Q: What surface of the target does the binder cover?

A: The target is a transcriptional regulator from Twortvirinae, or possibly one domain of it. The binder, an antibody Fv, covers a loop and the neighboring helix that ends the chain. The structures and outcomes here all come from computation, not experiment.

Q: Here are the starting sequences.

Target: MKRMEFEKGESTKQAVEKAVEKYLAKQDRLVPVKEAYEVLSQTNATVARMTYEGFEKIAREQLTEHAMKYM

Starting Fv: VH: QVQLVQSGAEVRKPGASVKVSCKASGDSFSRYVFSWVRQAPGQGLEWMGSIAPIYGTTAYAQKFQGRVTITADESTSTAYMELSSLRSEDTAIYYCARVNYSMYAMDSWGKGTLVTVSS VL: DIQMTQSPSTLSASIGDRVTITCRASEGISNLLAWYQQKPGKAPKLLIYKASNLQSGAPSRFSGSGSGTDFTLTISSLQPDDFATYYCQQGGVLPRTFGGGTKLEIK

Predicted complex (target, then binder):
């Protein structure tokens, strides 16, 4: 499994946001936070080291804002 | 295919509230956005607001902010729109519609619920 | 808010005519425009999405074009089933806004 490499100065939040953005680009409907975690925890090094609760805190805001585009 | 089944016609007096339901048949209810659009007699279509049930996120047209509440119950696959402080101008057919993610458009519509507000 | 200006408000036409209805957005909305058809006593029905994509089940005589602010709906050869009111709707920003409608009537 390829690890995501961080540049010095990139926050955990920024890394998660990039991973979620890429994941959403491949989807044809809104995605539950739990499903995003299940996929990204197995494919992204940063998310793999996070608890669901830690991921959810960051990802929920991003997924909510993404959904606003379709309201 | 999704079907949106709306509750029946309502009659109300000015100042009252009304709550209209919209039950979605089919899978993935929480994965879609649901909108409420109304149409007064002889008039055009007016977007009132929308909900993304998966996150509980709502958006409302400013005209209805403070009077409209849109909710969803995932366990029954049902969206609700409640409009308070009714006026005669609120007499309209109220539609629910499902928003298709990739289309940026409402690809399925309920048959509408007539709400009549009269003294 | 983005104002959607639809013209004409009413259009009289004969079976077989080529019909064009226009919709203008007050600000750019890319291609995020939908067209709906509504017959008396019925709910609106999606006809065109993202300016030019024909919805599944819609007749091929319908087509849409435009991007940015100026959009058109065209019926290549008008049929009896096409007499209805047509609405455009922008999907680019909140709040969602509809055009005022174009009622297509038999001449």
């Amino acid at each position: 499994m390829k690890r995501m490499e961080f540049e010095k100065g990139e926050s955990t939040k920024q890394a998660v946001e990039k991973a979620v953005e890429k994941y959403l680009a491949k989807q044809d409907r809104l995605v539950p936070v739990k499903e995003a975690y299940e996929v990204l925890s197995q494919t992204n090094a940063t998310v793999a080291r996070m608890t669901y609760e830690g991921f959810e805190k960051i990802a929920r805001e991003q997924l909510t804002e993404h959904a606003m585009k379709y309201m | 295919q999704v079907q949106l089944v709306q509750s029946g016609a309502e009659v109300r007096k000015p100042g009252a509230s009304v709550k209209v339901s919209c039950k979605a048949s089919g899978d993935s209810f929480s994965r879609y956005v649901f909108s409420w659009v109304r149409q007064a007699p002889g008039q055009g279509l007016e977007w009132m607001g929308s909900i993304a049930p998966i996150y509980g996120t709502t958006a409302y047209a400013q005209k209805f902010q403070g009077r409209v509440t849109i909710t969803a119950d995932e366990s029954t696959s049902t969206a609700y729109m409640e409009l308070s402080s009714l006026r005669s101008e609120d007499t309209a057919i109220y539609y629910c519609a499902r928003v298709n993610y990739s289309m940026y458009a409402m690809d399925s519509w309920g048959k509408g619920t007539l709400v009549t507000v009269s003294s | 808010d983005i104002q959607m200006t639809q013209s004409p408000s009413t259009l009289s036409a004969s079976i077989g005519d080529r019909v064009t209805i226009t919709c203008r957005a007050s600000e750019g909305i890319s291609n995020l425009l939908a067209w709906y058809q509504q017959k008396p006593g019925k709910a609106p029905k999606l006809l065109i999405y993202k300016a030019s994509n024909l919805q599944s089940g819609a007749p091929s005589r319908f087509s849409g074009s435009g991007s940015g602010t100026d959009f058109t709906l065209t019926i290549s050869s008008l049929q009896p089933d096409d007499f209805a009111t047509y609405y455009c709707q922008q999907g680019g920003v909140l709040p969602r806004t509809f055009g005022g409608g174009t009622k297509l009537e038999i001449k």

How are the residues named?

A: Numbering runs sequentially along each chain, not by an antibody scheme. Binder residues carry VH or VL, and the rest belong to the target, whose loop spans Asp28 to Pro32 and whose helix leads to the terminal Met71. Each design is compared with the reference, the best design so far.

Q: VH Ile54, in CDR-H2, rests against the target's Leu30, Val31 and Pro32. Does VH Ile54Leu help, hurt or make no difference in the prediction?

A: It makes no difference. Leucine meets the same residues, and VH Tyr55 picks up contact with Leu30. This nonpolar patch seems to accept either isomer.

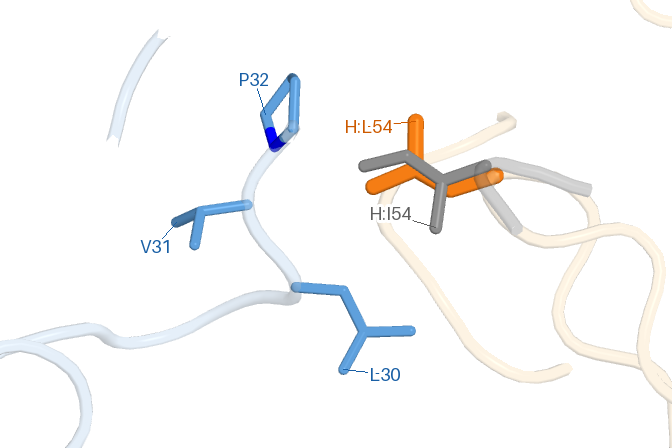
VH Ile54Leu beside the target's Leu30, Val31 and Pro32, with the old side chain gray, the new one orange and target residues blue. Dashes in these pictures mark polar contacts in a single prediction; the text goes by what most predictions agree on, which may be fewer bonds.

Q: VL Leu94, in CDR-L3, lies against Met71. Is VL Leu94Thr modelled as a tighter or a looser binder than the reference?

A: Neither; predicted affinity is about level. Threonine keeps the Met71 contact and hydrogen bonds to the Met68 backbone, while VL Arg96 gains contact with Tyr70. The new bond may only offset the smaller hydrophobic surface.

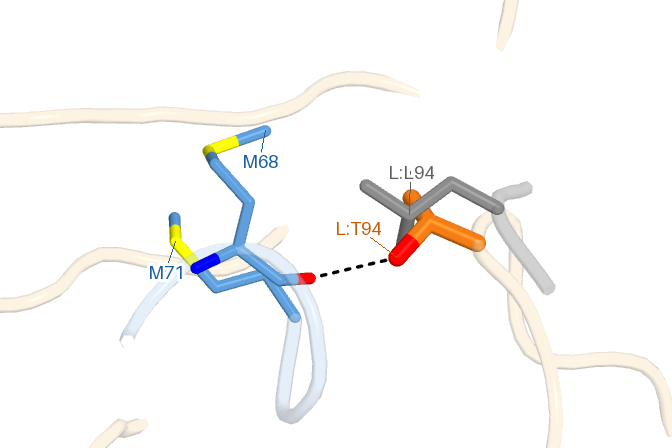
VL Leu94Thr with the target's Met68 and Met71.

Q: VH Tyr101, in CDR-H3, touches Asp28, Arg29, Leu30 and Tyr70, and both contacts and hydrogen bonds to His66. Which word fits the predicted binding of VH Tyr101Pro, stronger or weaker?

A: Stronger, so this design becomes the reference. Proline keeps Arg29, Leu30 and Tyr70 but gives up Asp28 and His66. VH Thr57 gains Met68, while VH Arg31 loses its contacts with Arg29 and Pro32 and its backbone hydrogen bond to Leu30. The contacts alone do not explain the gain. Perhaps the bulky phenol ring fits awkwardly between the target's loop and helix.

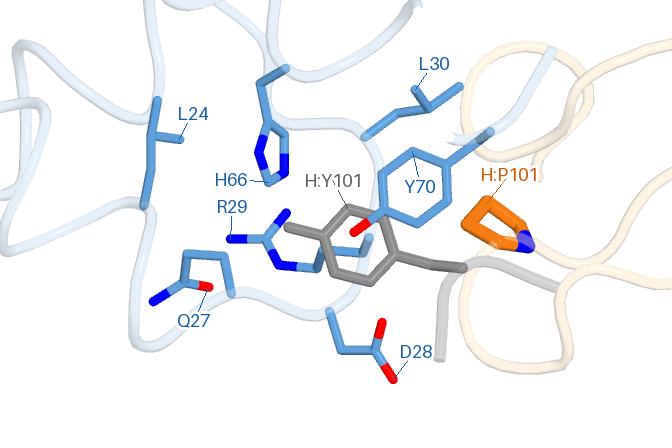
VH Tyr101Pro amid the target's Asp28, Arg29, Leu30, His66 and Tyr70.

Q: VH Arg31, in CDR-H1, now only grazes Leu30. Would VH Arg31Gln be expected to bind more weakly than the reference, or more strongly?

A: Probably neither; the two are predicted to be roughly equal. Glutamine grazes Leu30 too, so the positive charge appears to add little in this pose.

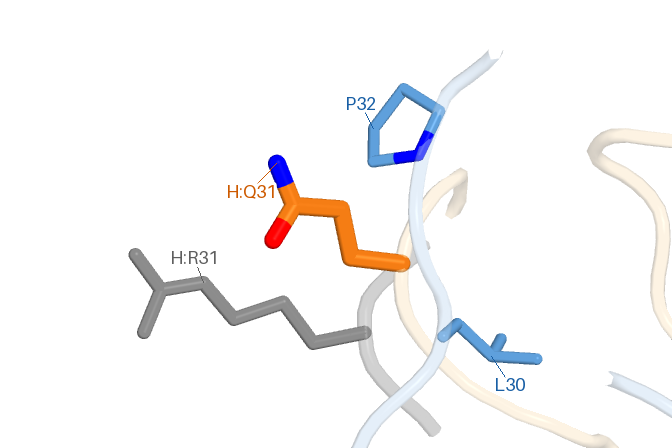
VH Arg31Gln near the target's Leu30 and Pro32.

Q: Back at VL Leu94, which contacts Met71, would VL Leu94Phe bind less well in the model?

A: No, about as well. The ring reaches Met68 as well as Met71, but VH Thr57 loses Met68. VH Val99 gains contact with Tyr70, and VL Arg96 moves its hydrogen bond from the backbone of Lys69 to that of Tyr70. With leucine, threonine and phenylalanine all comparable, the position seems to have room to spare.

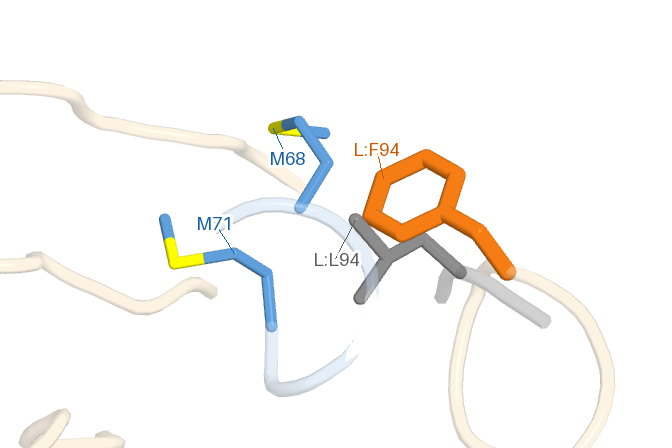
VL Leu94Phe with the target's Met68 and Met71.

Q: VH Ser102, in CDR-H3, sits just within reach of Asp28. Does VH Ser102Asp weaken or strengthen predicted binding?

A: Neither; it holds steady. The aspartate presses against Asp28, bringing like charges together, while VH Arg31 recovers Arg29, Pro32 and its backbone bond to Leu30. Repulsion and added contact may cancel.

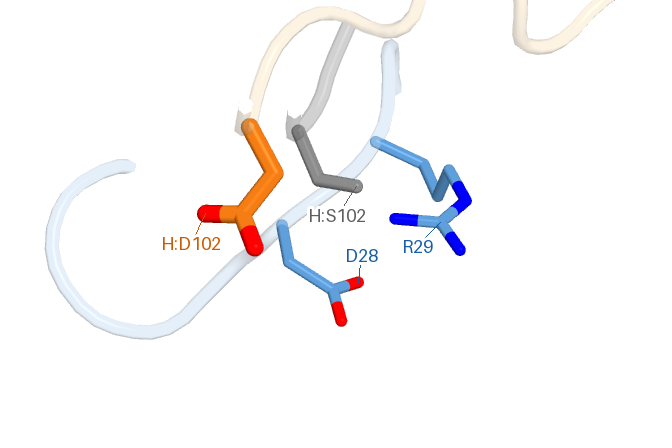
VH Ser102Asp near the target's Asp28 and Arg29.

Q: VH Ser50, at the base of CDR-H2, lies against Met71 and hydrogen bonds to its backbone. How does the prediction rate VH Ser50Thr: helpful, harmful or neutral?

A: Harmful, by a wide margin. Threonine still touches Met71, but the hydrogen bond is gone. The neighbors shift too: VH Val33 trades Tyr70 for Leu30, and VH Ala59 loses Met71 as VH Thr57 gains it. The likely cause is a fit so close that one added methyl group dislodges the end of the target chain.

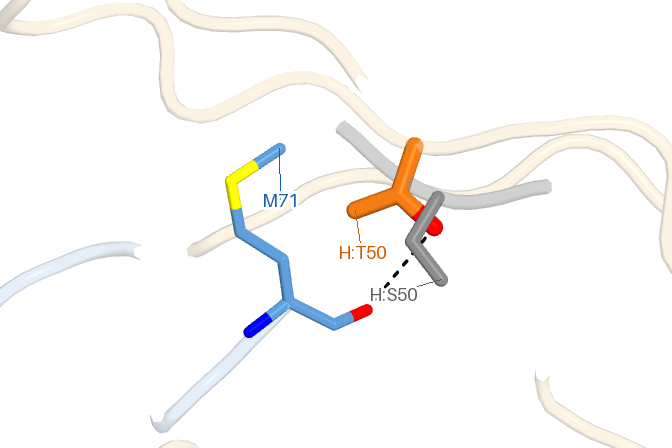
VH Ser50Thr beside the target's Met71.

Q: VH Tyr104, in CDR-H3, leans on Tyr70. Is VH Tyr104Glu predicted to bind more tightly or more loosely?

A: Neither; it about matches the reference. Glutamate also lies against Tyr70, and VH Ser102 gains a backbone-to-backbone hydrogen bond with Asp28. An aromatic ring seems unnecessary here.

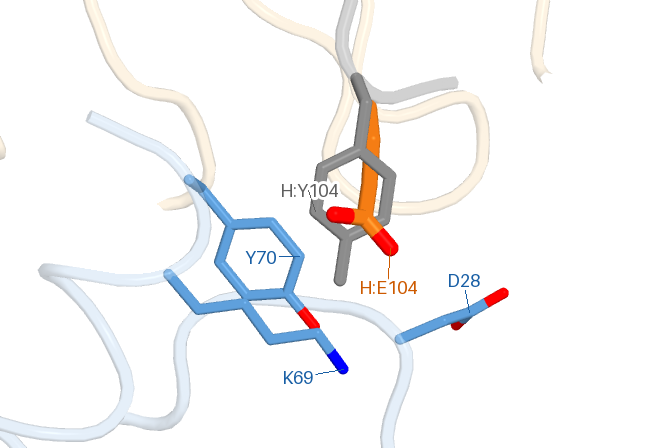
VH Tyr104Glu with the target's Asp28, Lys69 and Tyr70.

Q: Returning to VH Ser102 and its faint contact with Asp28, is the modelled binding of VH Ser102Pro stronger or weaker?

A: Stronger, and the new reference has proline at both VH 101 and VH 102. The added proline only brushes Asp28 and Tyr70, too little to account for the gain. Because proline restricts the backbone, it may hold CDR-H3 in a suitable shape, which neither serine nor aspartate would enforce.

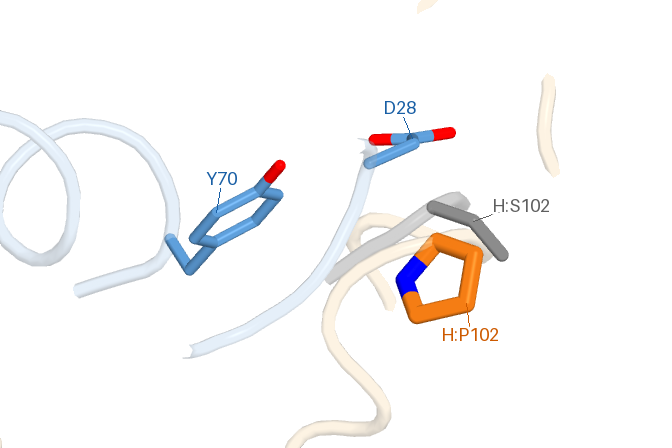
VH Ser102Pro near the target's Asp28 and Tyr70.

Q: VH Pro101 contacts Arg29, Leu30 and Tyr70. Would VH Pro101Met be expected to bind more weakly or more strongly?

A: More strongly, most likely, and it takes over as the reference. Methionine keeps those contacts and adds Asp28. VH Arg31 also regains Arg29, Pro32 and the backbone bond to Leu30. A flexible, nonpolar side chain plausibly fills the space between loop and helix better than short proline, without the rigid bulk of tyrosine. Methionine appears only alongside VH Pro102, so its benefit could depend on that neighbor.

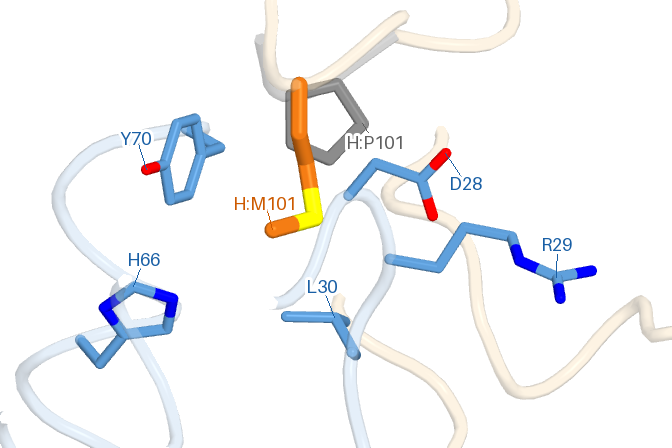
VH Pro101Met with the target's Asp28, Arg29, Leu30, His66 and Tyr70, the old binder laid onto the new pose.

Q: VH Ser50 still contacts Met71 and bonds to its backbone. Would VH Ser50Glu bind less well in the model?

A: Yes, far less well. The complex has no reliable predicted arrangement, so new contacts cannot be described. Glutamate is probably too long for the space, as threonine's result would suggest, and burying its charge would add to the cost.

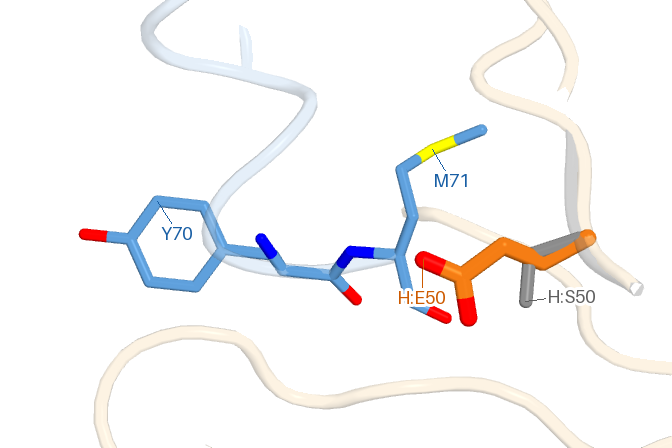
VH Ser50Glu laid onto the earlier design's pose, with the target's Tyr70 and Met71.

Q: VH Ser28, in CDR-H1, makes glancing contact with Arg29. Does VH Ser28Arg weaken or strengthen predicted binding?

A: It weakens it. The arginine finds no consistent partner on the target. Repulsion from the positively charged Arg29 is possible, though no contact demonstrates it.

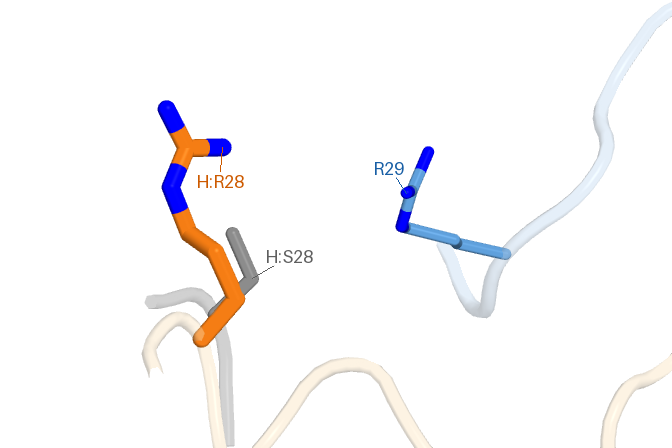
VH Ser28Arg near the target's Arg29.

Q: Next is VH Ser50His, again replacing the serine that touches and hydrogen bonds to Met71. Is that predicted to help, hurt or be neutral?

A: It hurts badly, and the model settles on no trustworthy binding position. Histidine can form hydrogen bonds, but its ring presumably crowds Met71. Threonine, glutamate and histidine differ in chemistry yet are all larger than serine, which points to size as the shared problem.

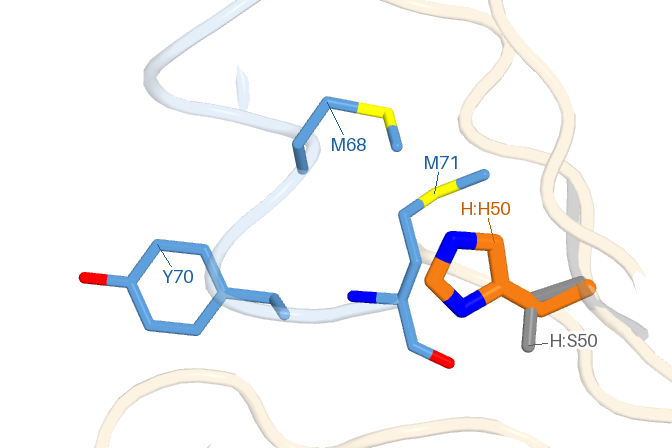
VH Ser50His laid onto the earlier design's pose, with the target's Met68, Tyr70 and Met71.

Q: VH Ile51, in CDR-H2, has only marginal contact with Met71. Is VH Ile51Phe modelled as tighter or looser than the reference?

A: Looser. Phenylalanine is just as marginal at Met71, and VH Arg31 loses Arg29. This position usually faces into the antibody domain, so a larger ring may disturb the support for the binding loops.

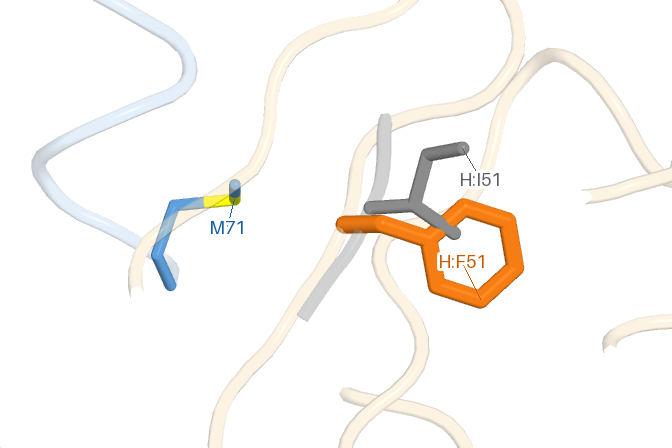
VH Ile51Phe near the target's Met71.

Q: VH Tyr104 still rests on Tyr70. Is predicted binding stronger or weaker with VH Tyr104Val?

A: Neither; it is about equal. Valine keeps the Tyr70 contact, while VH Arg31 settles against Leu30 and VH Met101 reaches His66. Aromatic, acidic and small nonpolar side chains all serve, suggesting a permissive position.

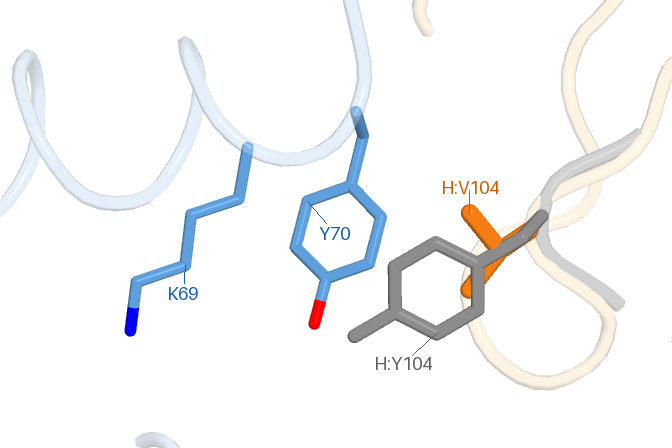
VH Tyr104Val with the target's Lys69 and Tyr70.

Q: Which design is best overall?

A: The one carrying VH Tyr101Met, reached by way of proline, and VH Ser102Pro. It is predicted to bind far better than the starting Fv, with a confidently modelled interface.

Final Fv: VH: QVQLVQSGAEVRKPGASVKVSCKASGDSFSRYVFSWVRQAPGQGLEWMGSIAPIYGTTAYAQKFQGRVTITADESTSTAYMELSSLRSEDTAIYYCARVNMPMYAMDSWGKGTLVTVSS VL: DIQMTQSPSTLSASIGDRVTITCRASEGISNLLAWYQQKPGKAPKLLIYKASNLQSGAPSRFSGSGSGTDFTLTISSLQPDDFATYYCQQGGVLPRTFGGGTKLEIK

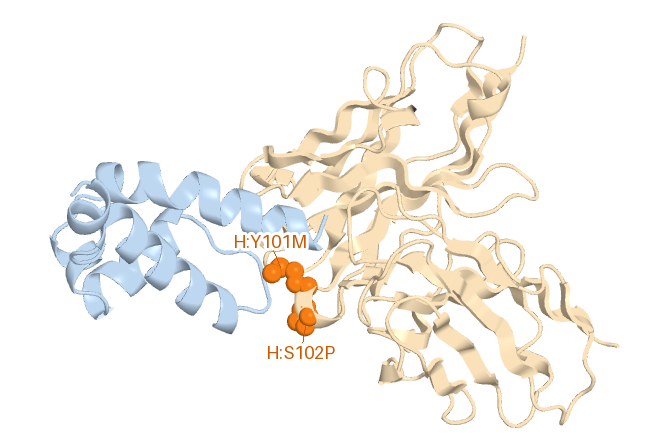
The whole final complex, with the target pale blue, the binder pale orange and the substituted side chains at VH 101 and VH 102 as orange spheres.

Q: What does this target want from a binder?

A: The predictions favor a close fit around the target's Met71, with a small serine at VH 50 bonding to its backbone and VH Val33, VH Ala59, VL Leu94 and VL Arg96 around it. In CDR-H3 they favor flexible, nonpolar methionine at VH 101, bridging the target's loop and Tyr70, followed by proline at VH 102.

Isoleucine or leucine suits VH 54 against Leu30, Val31 and Pro32. VH Tyr55 bonds to the Val31 backbone and covers Leu63, Thr64 and Ala67, though no design tests its importance. VH Arg31 forms a salt bridge with Glu35 in the final model, but glutamine does as well in an earlier design. VL 94 and VH 104 tolerate varied side chains without gain.

The predictions argue against arginine at VH 28, phenylalanine at VH 51 and, above all, a side chain larger than serine at VH 50.